The target is a bacterial 4a-hydroxytetrahydrobiopterin dehydratase: MEDKTPLNEEEVAQALRTLPGWRVEGKELCKDYRFENFQQINRFLPRLAATIVEQNHHPDFVFAPGEKRLSIRTTTHSTGGLTQADLDLARALEREARS

The starting binder is a nanobody, numbered sequentially along its chain: QVQLQESGGGLVQAGGSLRLSCAASGTDFIVYFNGWYRQAPGKERELVASILSDGSTKYADSVKGRFTISRDNAKNTVYLQMNSLKPEDTAVYYCAVFALLRGPVLRLPFYWGQGTQVTVSS

All structures and binding effects here come from computer modelling, and none has been measured.

What happens when the binder takes Y32R and R107S together? In CDR1, Y32 hydrogen-bonds to target N42 and lies against N42, L45 and P46, while R107 in CDR3 touches target V62. Predicted binding is much weaker, and the variant has no reliable pose. A flexible, charged arginine may be a poor substitute for a ring on this helix, but either mutation could be responsible.

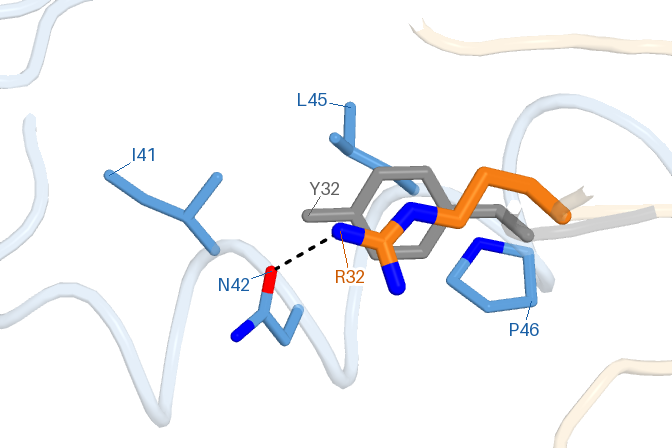
Y32R is shown near target I41, N42, L45 and P46, with the old side chain in gray, the new one in orange and target residues in blue. In every panel, a dashed line is a polar contact in that particular model; the discussion ignores those that don't recur across predictions.

How does L108D fare, given that this CDR3 leucine rests against target F61? The modelled interface improves, and the variant becomes the parent, the design on which further mutations are made. D108 has no stable target contact, but binder F33 now reaches target A50 and binder F98 reaches target L48. Giving up the leucine may let the binder settle more closely against the helix.

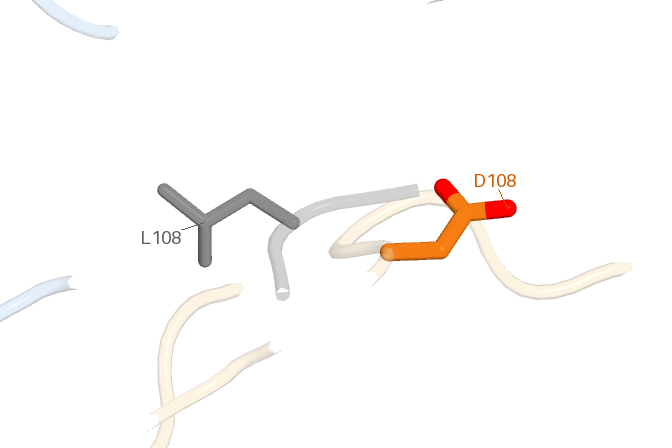
L108D is shown with the earlier binder overlaid on the variant's pose and no target residue near enough to draw.

What about L106Y with P109E, both in CDR3? In this parent, L106 only grazes target F61 and V62, and P109 sits against F61. The modelled interaction gets far weaker, with no dependable pose to inspect. Extra bulk at 106 could be at fault, as could a charge replacing the rigid proline beside an aromatic ring.

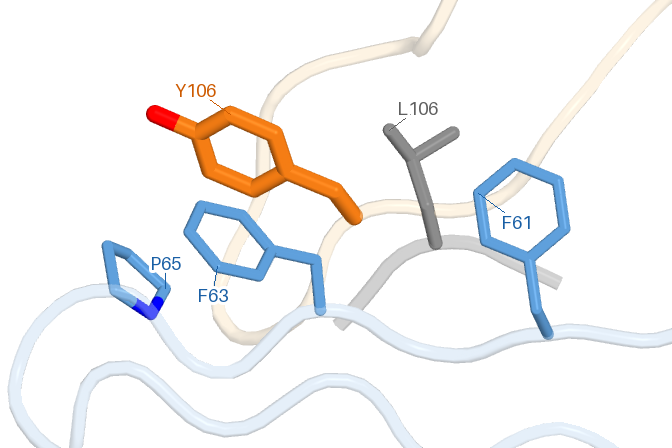
L106Y is shown with target F61, F63 and P65.

What follows from pairing L106G with F110W? L106 brushes target F61 and V62, while F110, also in CDR3, covers target A49, I52, V53 and H58. Predicted binding is much stronger, and both mutations pass into the parent. G106 forms a backbone-to-backbone hydrogen bond with target F63, as L106 did in the starting design, and W110 touches the same residues as the phenylalanine. Glycine may ease the loop's approach to the strand, and the larger ring may fill the mostly nonpolar patch better, but their contributions cannot be separated.

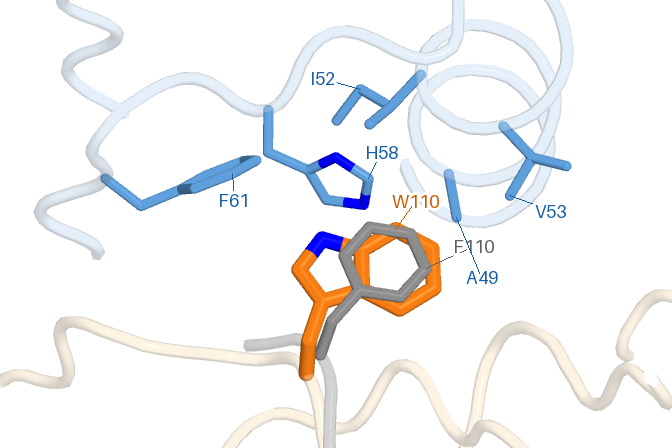
F110W is shown among target A49, I52, V53, H58 and F61.

Does D28S matter, when this CDR1 aspartate has no lasting contact with the target? The variant is superior by the score, so S28 is carried forward. The serine makes no stable contact either, leaving the gain unexplained by contacts. Removing a negative charge might act indirectly.

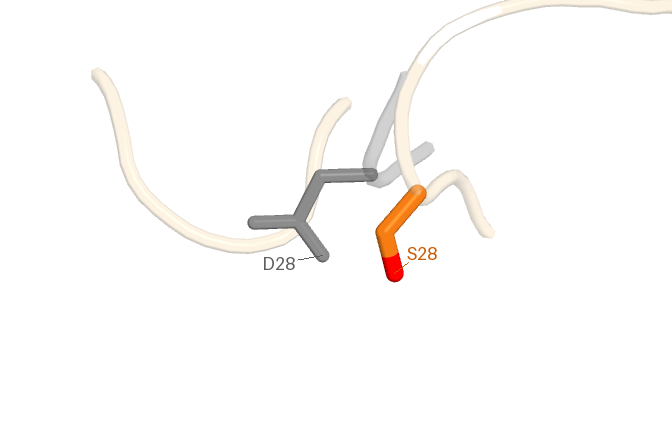
D28S is shown with no target residue close enough to draw.

What does R107I do at a CDR3 position that only skims target F61 and V62? The modelled interface deteriorates sharply. I107 finds no steady partner, and binder L100 loses its contact with target F61. A branched, nonpolar side chain may shift the loop in a way that arginine does not.

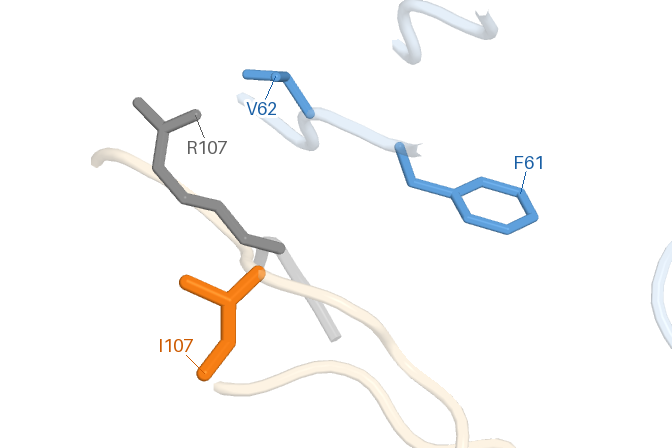
R107I is shown beside target F61 and V62.

How does the interface respond to F98W? This CDR3 phenylalanine nestles against target L48, A49 and F61, between helix and strand. Predicted binding is far weaker. W98 adds target L45 to those contacts, and new hydrogen bonds link binder R107 to target F61 through their backbones and binder D108 to target H58. However, binder G106 loses its bond to F63, and binder W110 leaves A49 and I52. The bigger ring seems to displace its neighbors, at a cost the new contacts do not repay.

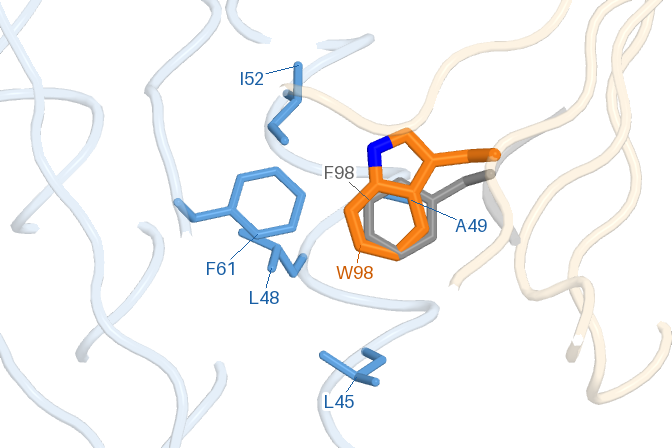
F98W is shown with target L45, L48, A49, I52 and F61.

What is the effect of F33L together with L52D? F33 in CDR1 covers target A49, A50 and V53, and L52 in CDR2 meets target P46 and A50. This variant is markedly inferior by the score. L33 no longer reaches A50, D52 has no stable contact, and binder Y32, L100 and G106 each lose an interaction. Binder Y37 gains a hydrogen bond to target H58, and binder E44 a salt bridge to target K4, suggesting a shifted pose. A smaller side chain and a new charge may both suit this nonpolar helix face poorly.

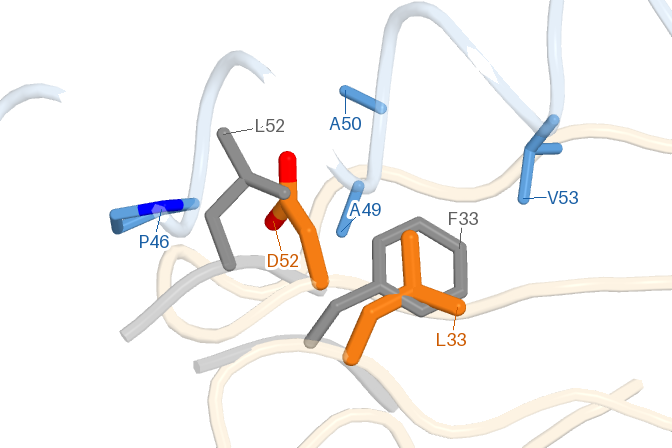
F33L and L52D are shown with target P46, A49, A50 and V53.

What comes of G106D, at the glycine whose backbone bonds to target F63? The modelled interaction gets much weaker, so the parent keeps its glycine. D106 lies against target V62, the backbone bond to F63 passes to binder V105, and binder L100 loses target F61. The loop appears to slip along the strand, perhaps to accommodate the charged side chain.

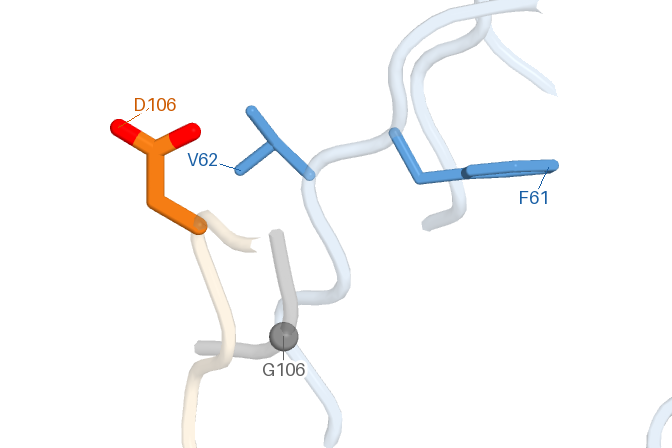
G106D is shown near target F61 and V62, with the parent overlaid on the variant's pose.

How does F98D change things at the ring that contacts target L48, A49 and F61? Predicted binding is far weaker, and no trustworthy pose emerges. Aspartate would leave a gap and put a charge among nonpolar groups. Taken with F98W, this suggests that the site needs a hydrophobic side chain of about phenylalanine's size.

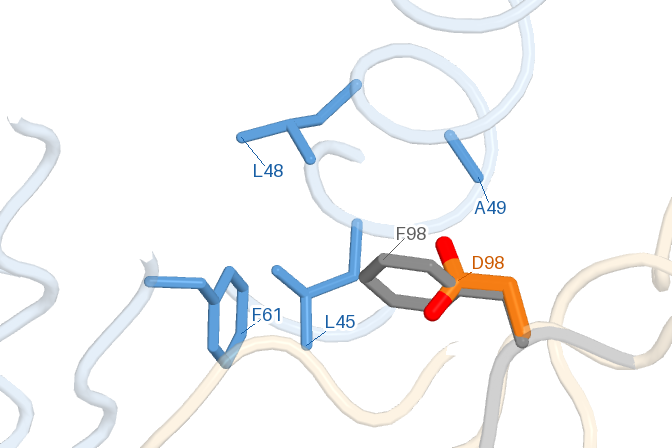
F98D is shown with target L45, L48, A49 and F61, the variant overlaid on the parent's pose.

What if P109L and W110S are made together? P109 contacts target F61, and W110 spans target A49, I52, V53 and H58. The modelled interface deteriorates severely, and the binder's placement becomes uncertain. Serine cannot cover the surface that tryptophan does, and leucine lacks proline's hold on the backbone, so either could contribute.

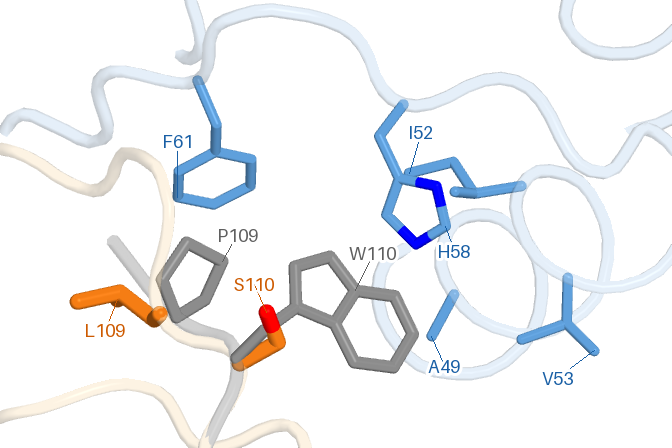
W110S and P109L are shown with target A49, I52, V53, H58 and F61, the variant overlaid on the parent's pose.

Where do F33I and V105R lead? F33 lies over target A49, A50 and V53, while V105 in CDR3 lightly touches the target from V62 to P65. The result is far inferior by the score, with no credible pose. Both variants that remove the ring at 33 do badly, which hints that it matters, though each carries a second mutation.

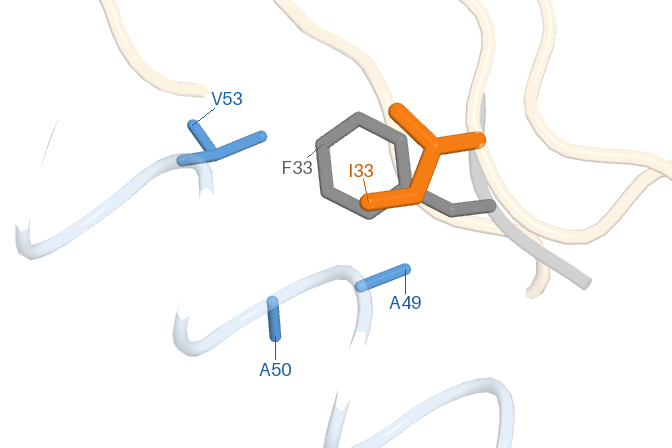
F33I is shown with target A49, A50 and V53.

How does P109G combine with W110F? The proline leans on target F61, and the tryptophan on target A49, I52, V53 and H58. Predicted binding is much weaker. F110 keeps the same partners, but G109 hardly reaches F61. Binder D108 moves against F61 while binder L100 leaves it, and binder G106 loses its bond to F63. A looser loop or a smaller ring could explain this, so the variant does not isolate the value of tryptophan.

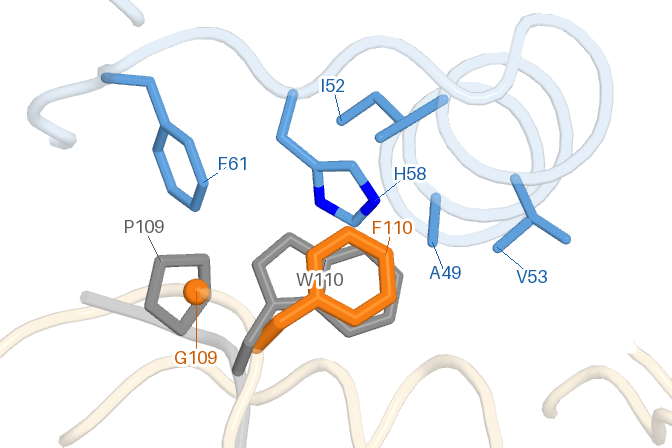
W110F and P109G are shown with target A49, I52, V53, H58 and F61.

What does K58Y do in CDR2, where the parent's lysine forms a salt bridge with target E54? The modelled interaction weakens greatly. Y58 makes no consistent contact, and binder L100 again loses target F61. Tyrosine cannot replace the positive charge, so the salt bridge probably helps hold the binder in place.

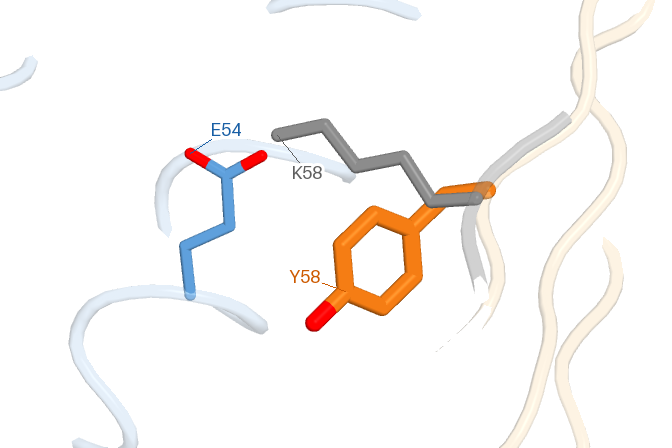
K58Y is shown with target E54.

How does W110Y perform on the patch formed by target A49, I52, V53 and H58? The modelled interface deteriorates substantially. Y110 keeps these contacts and adds a hydrogen bond to the backbone of A49, and binder Y37 reaches V53. Yet binder L52 loses target A50, L100 loses F61, and G106 loses its bond to F63. Since this is a lone mutation, it supports tryptophan over tyrosine here, perhaps because the broader ring seats the binder better.

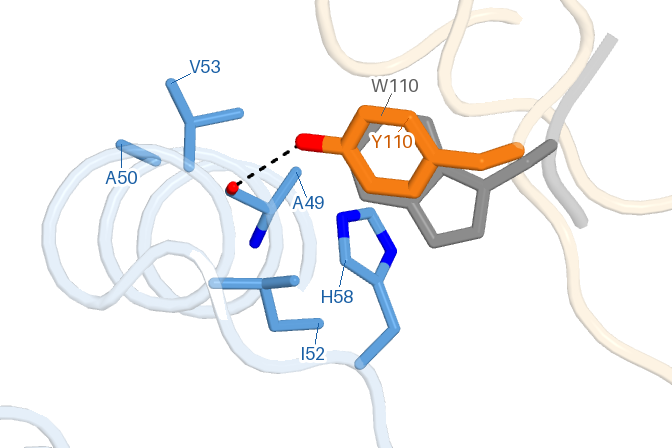
W110Y is shown with target A49, A50, I52, V53 and H58.

What results from Y32W with G103S? Y32 hydrogen-bonds to target N42 and contacts L45 and P46, while G103 in CDR3 just brushes target P65. Predicted binding is far weaker. W32 still touches N42, L45 and P46 but lacks the hydrogen bond, and S103 grazes target V62 and F63. Binder L52 parts from A50, and binder G106 no longer bonds to F63. The missing hydroxyl or a less flexible loop may be responsible.

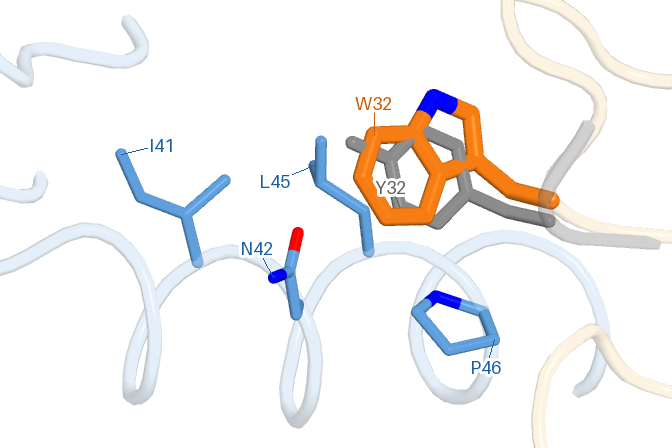
Y32W is shown with target I41, N42, L45 and P46.

What happens with P109Y, at the proline that sits against target F61? The modelled interaction gets much weaker. Y109 keeps that contact and hydrogen-bonds to the backbone of target F63, but binder G106 loses its own bond there, F98 loses target L48, and L100 loses F61. Every variant replacing P109 does badly, consistent with a small, rigid residue shaping the loop, although only this one changes it alone.

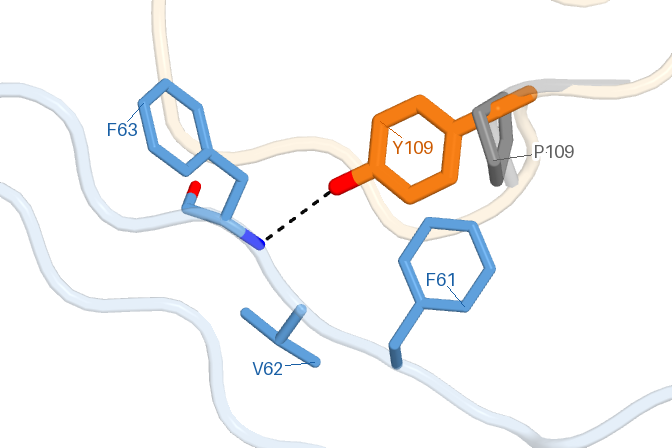
P109Y is shown with target F61, V62 and F63.

The best design overall carries D28S, L106G, L108D and F110W. Its interface is modelled with confidence, and its predicted binding is much stronger than that of the starting binder.

Its sequence is: QVQLQESGGGLVQAGGSLRLSCAASGTSFIVYFNGWYRQAPGKERELVASILSDGSTKYADSVKGRFTISRDNAKNTVYLQMNSLKPEDTAVYYCAVFALLRGPVGRDPWYWGQGTQVTVSS

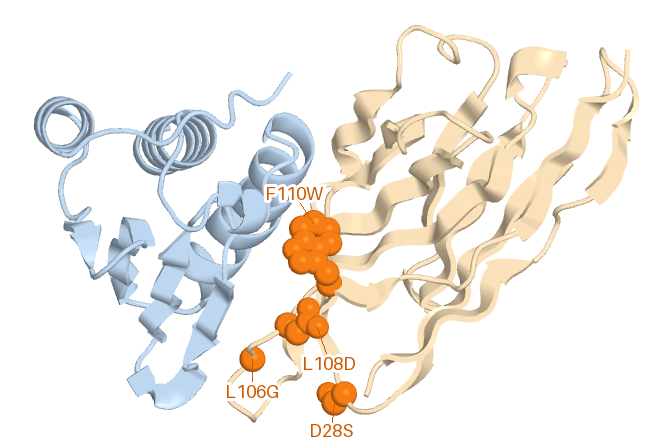
The final complex is shown with the target in pale blue, the binder in pale orange and the side chains that differ from the start as orange spheres.

For this target, the predictions favor a binder that covers the largely nonpolar helix face from L45 to V53 and the neighboring strand at F61 and F63. Aromatic residues carry much of the interface: binder F33 over A49, A50 and V53, F98 between L48, A49 and F61, and W110 across A49, I52, V53 and H58. Binder leucines 47, 52 and 100 add nonpolar contacts around them. At the edges, the favored design keeps Y32 for its hydrogen bond to target N42 and K58 for its salt bridge to target E54.

The predictions also favor a CDR3 with G106 bonded to the backbone of target F63, P109 against F61, arginine over isoleucine at 107, and aspartate over leucine at 108. Away from the target, serine is preferred to aspartate at 28. They argue against charge or extra bulk at 98, aspartate at 106, tyrosine at 110, and the loss of P109 or K58. New hydrogen bonds are no guarantee of stronger predicted binding, especially when they come at the expense of the G106 backbone bond or the existing nonpolar contacts.